# A nanobody against a Pimelobacter DivIVA domain protein

One aspartate stood out on this DivIVA domain-containing protein from Pimelobacter. It projected from a helix, and the nanobody's first binding loop, CDR1, gathered around it with a run of backbone hydrogen bonds. The third loop, CDR3, lay alongside, between that acidic helix and the target's own loops.

The target sequence was: MTVSGEANARFVEEARFAPVRFRASYEMKDVDDLLGRLAAAFRAGTPVADLVAEARFATTKFREGYAIDQVDRFLDEAVGRDAR

The starting nanobody was: QVQLVESGGGLVQPGGSLRLSCVASGFTNISSFNDRMGWFRQAPGKEREGLSRIRINGDPGTSYSDSVKGRFTISRDNAKNTVYLQMNSLKPEDTAVYYCARKAILSEDPDEFLYWGQGTQVTVSS

Modelled complex:
């Protein structure tokens, strides 16, 4: 495990997103599952870009979900960290 | 911050052509297979109508509404982060504000367009 791999894993583990109701949002379980896999990939030194590229999140309007724009921006940054 | 900026609208005579451009910014690293952009329009007093969609990554899957199929062509230039709408054989009923939109890039719903431009006016008149 590299120093950057651990730092990136912690970056993903510390992610927080605004809860949203009554408009389209990402299902929290789907996002949380991907973040767990990203943290493990960072620690293992394996690429994360394909995990994100293949991700498919269900959305919800009535249950609490994560703000889509916040999740999208965060995952874009996470992929960028791996490319370095 | 995701931003979409449309250009290329204007006044054109019936039978004429216009090419709209939409420059996207704000995502530089993700290559999601769910990443789609599309063109929509809204005429006064009417509901917003979806016209065409294109997949940004992978094979460029395109689709068109029946109202524009055969006359309008969507295309992309990923090096410029730009999507185009070539509009041919324009009719007065094509008069509208045209919007570029981008899908929630990881949503499995193909119609979850979250990010919108400000719109560009197209007027088809003699």
């Amino acid at each position: 495990m590299t120093v950057s791999g651990e730092a990136n894993a912690r970056f993903v583990e510390e992610a927080r997103f605004a809860p949203v109701r009554f408009r389209a949002s990402y299902e929290m379980k789907d996002v949380d599952d991907l973040l767990g896999r990203l943290a493990a990939a960072f620690r293992a030194g394996t690429p994360v870009a394909d995990l994100v590229a293949e991700a498919r999140f269900a959305t919800t309007k009535f249950r609490e979900g994560y703000a889509i724009d916040q999740v999208d921006r965060f995952l874009d940054e996470a992929v960028g960290r791996d490319a370095r | 911050q995701v931003q979409l900026v449309e250009s290329g609208g204007g006044l054109v005579q019936p039978g004429g052509s216009l090419r709209l451009s939409c420059v996207a910014s704000g995502f530089t690293n993700i290559s999601s297979f769910n990443d789609r952009m599309g063109w929509f329009r809204q005429a006064p007093g009417k509901e917003r109508e979806g016209l065409s969609r294109i997949r940004i990554n992978g094979d460029p899957g395109t689709s068109y509404s029946d109202s524009v199929k055969g006359r309008f062509t969507i295309s992309r230039d990923n090096a410029k982060n730009t999507v185009y709408l070539q509009m041919n054989s324009l009719k007065p009923e094509d008069t509208a504000v045209y919007y570029c939109a981008r899908k929630a890039i990881l949503s499995e719903d193909p119609d979850e367009f979250l990010y919108w431009g400000q719109g560009t006016q197209v007027t088809v008149s003699s």

All structures and outcomes here were computed rather than measured, and real binding may differ. Numbering runs sequentially along each chain, without an antibody scheme. Every change was made in the binder, and each round was built on, and compared with, the best design so far.

## The acidic helix and its neighboring loops

In the first round, Ile30Leu/Ser107Arg lowered predicted affinity. The binder's Ile30, in CDR1, had nestled against target Val52, Leu75 and Asp76, while its Ser107, in CDR3, only grazed the surface. The variant had no reliable placement, so either the altered branching or the bulky arginine could have been responsible.

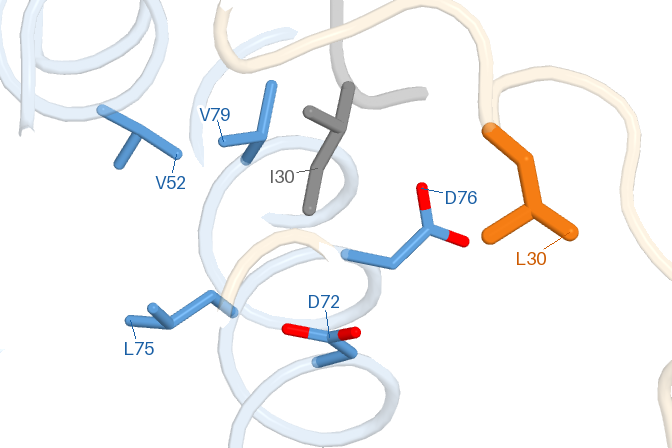
Ile30Leu is overlaid on the earlier pose near target Val52, Leu75 and Asp76, with the old side chain gray, the new one orange and target residues blue. The close-ups each come from a single predicted structure, whose polar contacts are dashed; the text counts only contacts that most of the models share.

Ser107Val/Leu114Gly was also disfavored by the calculation. The binder's Leu114, in CDR3, had covered target Ile68 and Asp69, and glycine left no side chain for that job. That was a plausible cost, although the uncertain complex could not clear the valine.

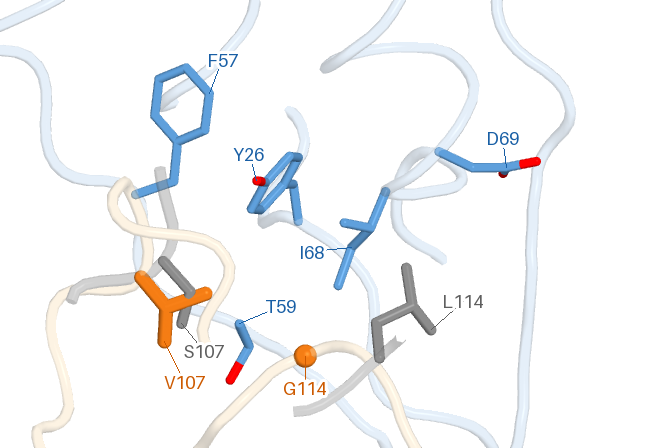
Ser107Val/Leu114Gly is shown with target Phe57, Thr59, Ile68 and Asp69.

With Ser31Phe/Phe33Arg/Ile105Leu/Glu108Arg, predicted affinity rose, and all four changes were carried forward. The new Arg108, in CDR3, kept the glutamate's backbone hydrogen bond with target Phe57, and added a salt bridge to Asp30 and a hydrogen bond to the backbone of Arg56.

Replacing a negative charge with a positive one near an aspartate seemed the likeliest explanation, though it was not tested alone. Binder positions 31 and 33 stayed peripheral, Leu105 met target Asp72 as isoleucine had, and the binder's Ala104 lost its packing against target Tyr26.

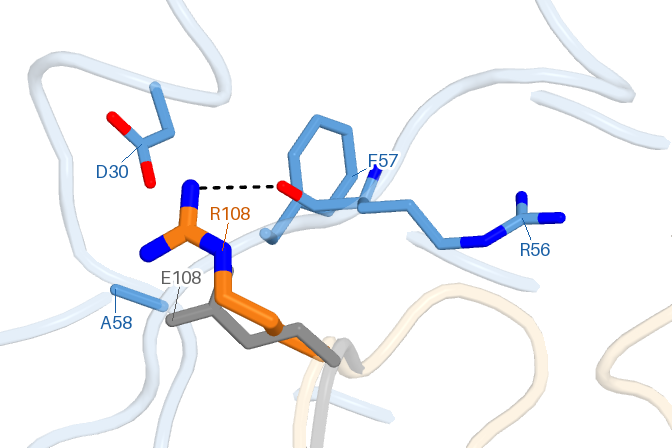
Glu108Arg is shown with target Asp30, Arg56, Phe57 and Ala58.

Next came Ala104Val/Leu114His, and predicted affinity fell. Both original CDR3 residues had leaned on target Ile68. Valine may have crowded that spot, or the more polar histidine may have suited it poorly, but no dependable structure emerged to decide.

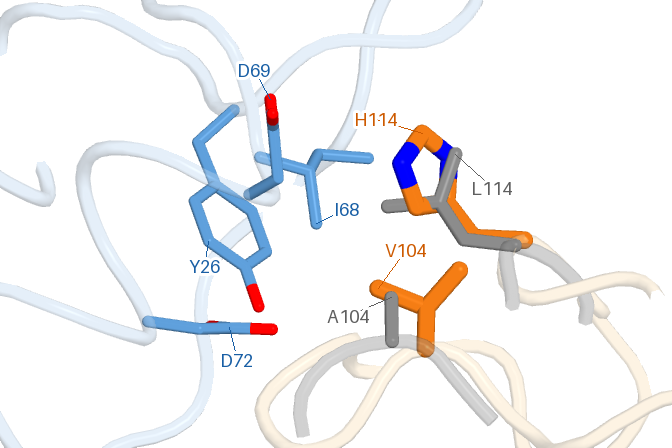
Ala104Val/Leu114His appears beside target Tyr26, Ile68 and Asp69.

## CDR3 along the target's Phe57 loop

Asn29Lys/Leu105Ile/Leu106Ala/Arg108Glu was predicted to be very harmful. The binder's Asn29 had bonded to target Asp76, and its Leu106 had rested on target Phe57. Trimming that leucine and returning an acid to the vicinity of target Asp30 were both plausible costs, but the new contacts could not be established.

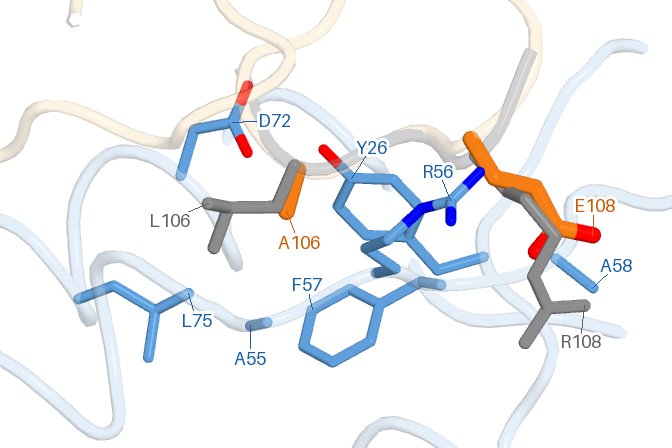
Leu106Ala/Arg108Glu is drawn with target Tyr26, Arg56, Phe57 and Ala58.

The calculation strongly disfavored Phe27His/Leu106Val/Arg108Leu/Tyr115Lys. Leucine could not replace the arginine's salt bridge, and the binder also gave up Phe27 and Tyr115, whose rings had lain along the acidic helix. With the docking unresolved, no single change could be blamed.

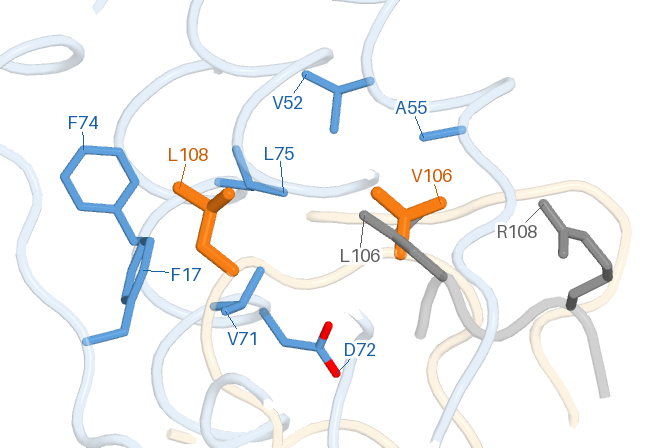
Leu106Val/Arg108Leu is superimposed on the earlier pose near target Val52, Ala55 and Leu75.

## The helix face around the target's Asp72

After Asn29Tyr/Asn34Glu/Leu105Asn/Tyr115Ile, predicted affinity dropped sharply. The binder's Asn29 had hydrogen-bonded to the backbone of target Asp76, and its Tyr115 to target Asp72. Isoleucine had no hydroxyl to offer, and tyrosine was much larger than asparagine, so both bonds may have suffered. No trustworthy pose was available to check.

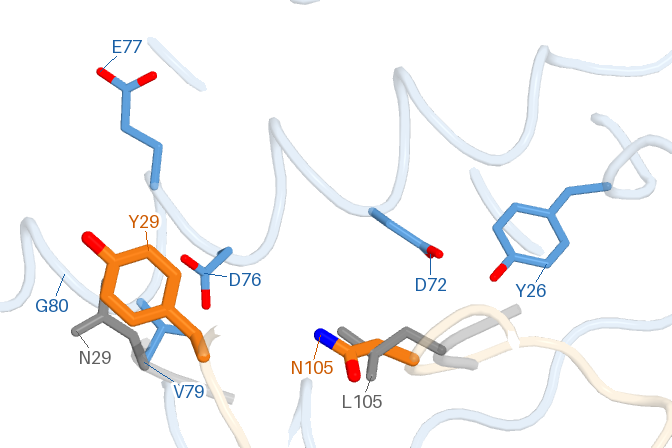
Asn29Tyr/Leu105Asn is overlaid on the earlier pose beside target Asp72, Asp76 and Val79.

Phe27Thr/Ala104Val/Leu105Ile/Leu114Asp brought a large decrease in predicted affinity and left the binding mode unclear. The binder's Phe27 had spanned target Asp72, Arg73 and Asp76, a long reach for threonine. An aspartate at binder position 114 may also have been repelled by target Asp69.

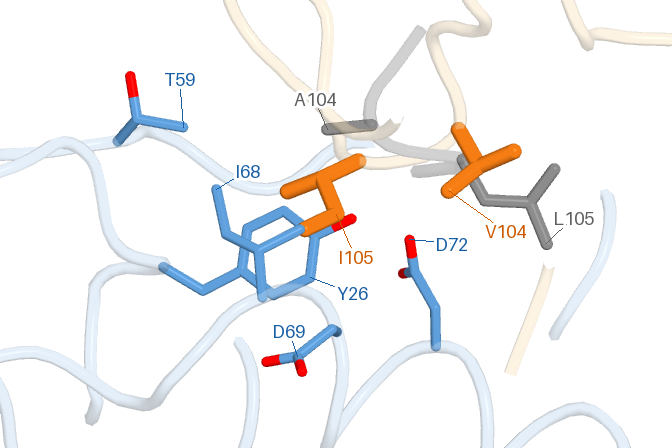
Ala104Val/Leu105Ile is placed on the earlier pose with target Tyr26, Ile68 and Asp72.

The pair Ala104Arg/Tyr115Leu was heavily disfavored, with no convincing complex predicted. Arginine might seem suited to an acidic surface, but it replaced a tiny side chain against the target's hydrophobic Ile68 and perhaps lacked room. Leucine, meanwhile, could not reproduce the tyrosine's hydrogen bond to target Asp72.

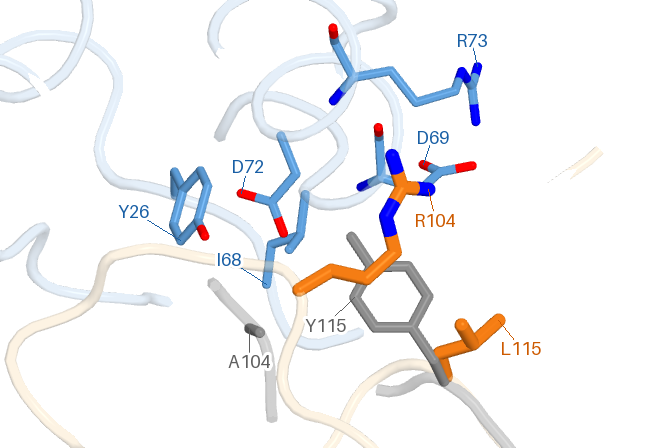
Ala104Arg/Tyr115Leu is superimposed on the earlier pose near target Ile68, Asp69 and Asp72.

## The target's Asp76 and the adjoining surface

For Thr28Pro/Leu106Ile, predicted affinity fell steeply. The binder's Thr28 had used its backbone to hydrogen-bond to target Asp76, and proline lacks the amide hydrogen for such a bond. That offered a ready explanation, but without a settled pose this round could not separate it from the reshaping beside target Phe57.

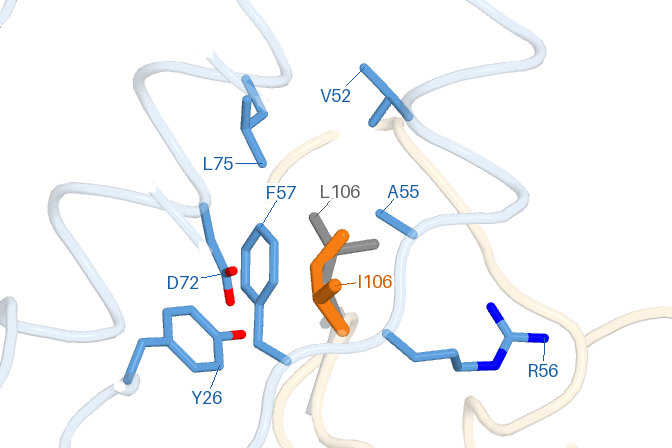
Leu106Ile is shown among target Tyr26, Ala55, Phe57 and Leu75.

Phe27Tyr/Ser107Phe was predicted to do considerable harm. One change added a hydroxyl to a ring lying on the target helix, and the other put a large ring where serine had skimmed the target's loops. Crowding was conceivable at either site, though the variant's contacts remained unknown.

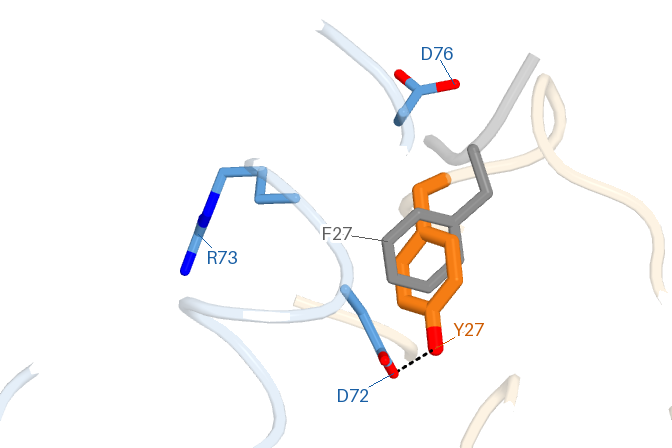
Phe27Tyr appears with target Asp72, Arg73 and Asp76.

The round with Ser32Arg/Leu106Thr/Arg108Leu/Leu114Tyr ended in much lower predicted affinity and no credible placement. Threonine brought a smaller, polar group to target Phe57, and leucine removed the charge that had paired with target Asp30. Those losses could have masked whatever the other changes did.

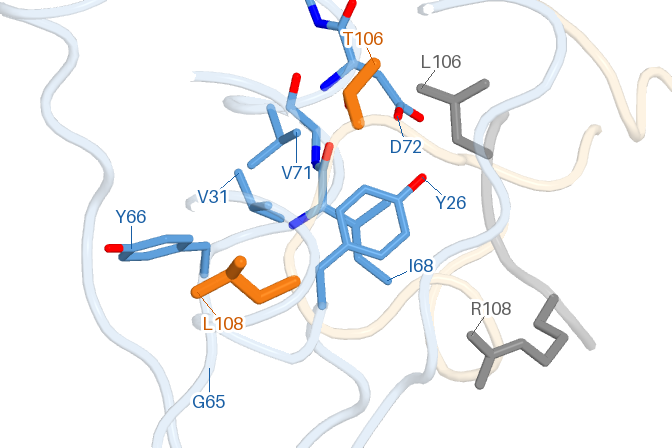
Leu106Thr/Arg108Leu is overlaid on the earlier pose near target Tyr26, Ile68 and Asp72.

Arg33Gln/Leu105Lys was strongly disfavored by the calculation. The binder's Arg33 had only brushed target Arg56, whereas its Leu105 had pressed against target Asp72. Lysine beside an aspartate looked reasonable on charge alone, and with no firm model of the variant, the contacts did not explain the result.

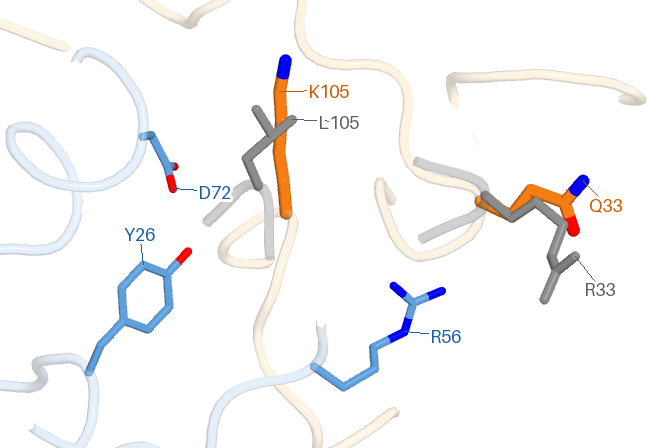
Arg33Gln/Leu105Lys is drawn with target Tyr26, Arg56 and Asp72.

With Asn29Arg/Ile30Tyr/Asn34Gln/Ala104Lys, predicted affinity decreased greatly. The binder's Ile30 had occupied a hydrophobic patch formed by target Val52, Leu75 and Val79. Tyrosine may have been too large there, as may lysine against target Ile68, but the prediction settled on no clear arrangement.

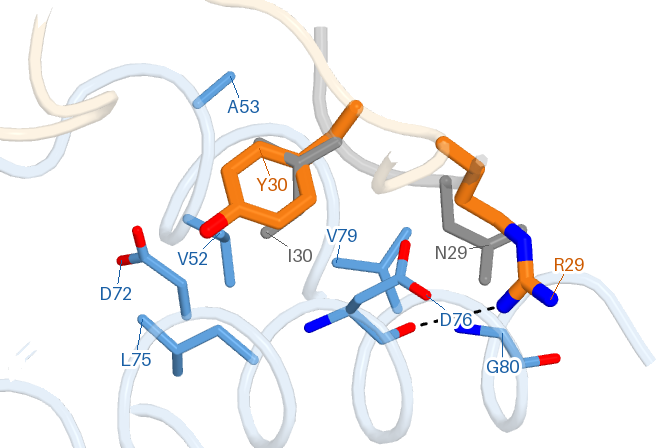
Asn29Arg/Ile30Tyr is shown with target Val52, Leu75, Asp76 and Val79.

## CDR3 from the target's Thr59 to Asp69

Glu112Asp/Leu114Tyr was predicted to be helpful, and this variant became the best design so far. The shorter Asp112 hydrogen-bonded to target Thr59, which glutamate had scarcely contacted. Tyr114 preserved the packing on target Ile68 and Asp69 and added a hydrogen bond to the latter.

Nearby, target Tyr26 regained its contact with the binder's Ala104 and acquired a bond to the backbone of the binder's Leu105. Together, the changes seemed to seat CDR3 more snugly.

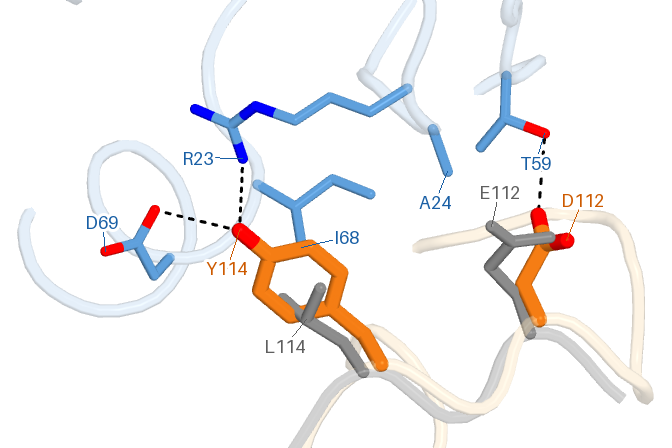
Glu112Asp/Leu114Tyr appears beside target Thr59, Ile68 and Asp69.

Asn34Gln/Leu105His/Arg108Tyr/Tyr114Arg sent predicted affinity far down. It removed both the charge facing target Asp30 and the ring covering target Ile68. An arginine near target Asp69 apparently could not compensate, although the modelled complex was too uncertain to interpret.

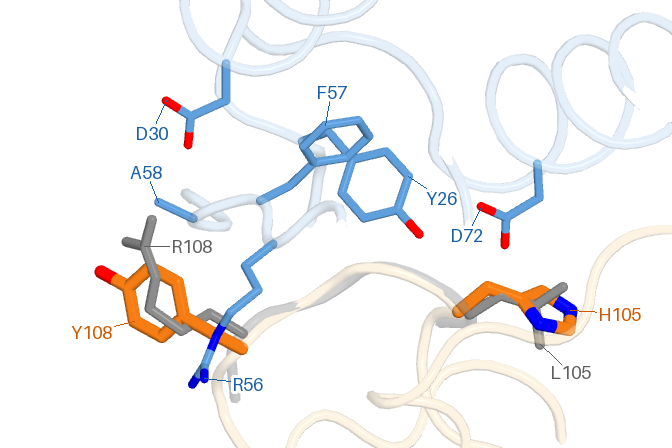
Leu105His/Arg108Tyr is shown with target Asp30, Phe57 and Asp72.

## Between the target's Phe57 and the helix

Under Asn29Lys/Phe31Lys/Leu106Gly/Arg108Glu, predicted affinity decreased, though the pose remained readable. Gly106 kept the backbone bonds to target Tyr26 and Phe57 and added one to Asp72, but lost the leucine's packing on Ala55 and Phe57. The binder's Glu108 gave up the bonds to target Asp30 and Arg56, and its Lys29 lost the bond to the backbone of target Asp76.

Several neighboring contacts also disappeared. Backbone bonds could apparently hold the loops in place without making up for the lost side-chain interactions.

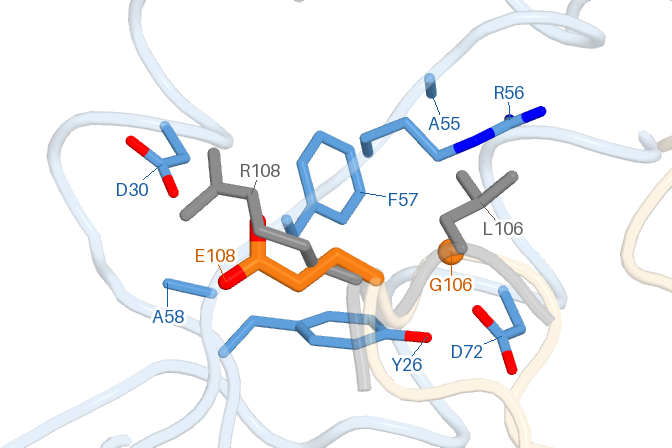
Leu106Gly/Arg108Glu is drawn with target Tyr26, Asp30, Ala55 and Phe57.

Leu105Ile/Leu106Ile increased predicted affinity, and both changes were kept. Ile105 made the same contacts as leucine, while Ile106 retained the old ones and also reached target Arg56 and Leu75. In CDR1, Phe31 gained packing and a backbone hydrogen bond with target Ala53.

Branching closer to the backbone probably fitted the space between loop and helix better. Each change had appeared earlier in disfavored combinations, suggesting that the accompanying changes or the surrounding sequence had mattered.

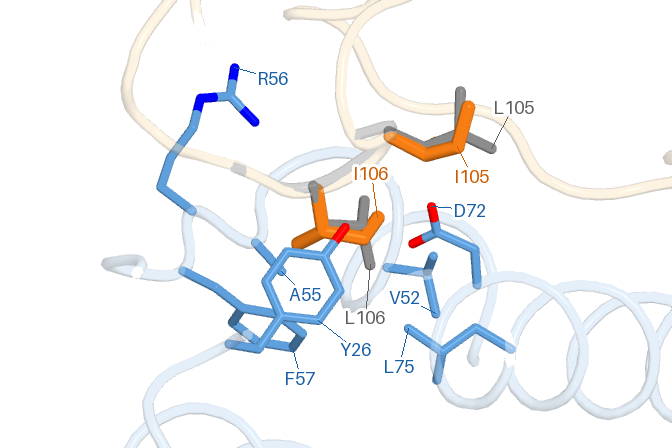
Leu105Ile/Leu106Ile appears among target Arg56, Phe57, Asp72 and Leu75.

Asn34Tyr/Tyr114Leu was predicted to be very harmful, and no reliable complex emerged. The binder's Asn34 had rested against target Arg56, while its Tyr114 still covered target Ile68 and Asp69, now without the hydrogen bond. Leucine had been accommodated there before, which cast suspicion on the bulky Tyr34 without isolating it.

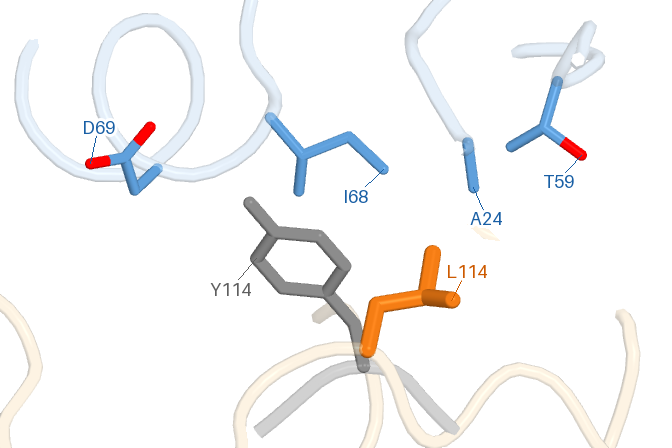
Tyr114Leu is shown with target Thr59, Ile68 and Asp69.

## The whole interface

The best design overall came from the Leu105Ile/Leu106Ile round, with predicted affinity far above the start. It carried Ser31Phe/Phe33Arg/Leu106Ile/Glu108Arg/Glu112Asp/Leu114Tyr, position 105 having returned to isoleucine. In its modelled complex, the binder's Arg33 also formed a salt bridge with target Glu54.

Its sequence was: QVQLVESGGGLVQPGGSLRLSCVASGFTNIFSRNDRMGWFRQAPGKEREGLSRIRINGDPGTSYSDSVKGRFTISRDNAKNTVYLQMNSLKPEDTAVYYCARKAIISRDPDDFYYWGQGTQVTVSS

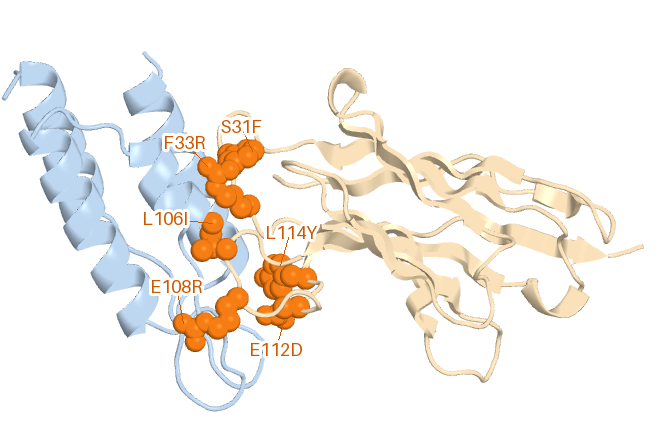
The final complex shows the target in pale blue and the binder in pale orange, with side chains that differ from the start as orange spheres.

In CDR1, the predictions favored a backbone at positions 28 to 30 that could hydrogen-bond to target Asp76. They supported it with phenylalanine at 27, asparagine at 29, and isoleucine at 30 against target Val52 and Leu75.

In CDR3, they favored a small residue at 104 and isoleucines at 105 and 106, combining backbone bonds with packing between target Phe57 and the helix. Around that core they preferred arginine at 108 for target Asp30, aspartate at 112 for target Thr59, and tyrosines at 114 and 115 over target Ile68, Asp69 and Asp72.

The calculation disfavored designs with proline at binder position 28, extra bulk at 30, 34, 104 or 107, small or polar residues at 105 or 106, or no positive charge at 108. Because the changes always came in groups, each of these preferences remained an inference.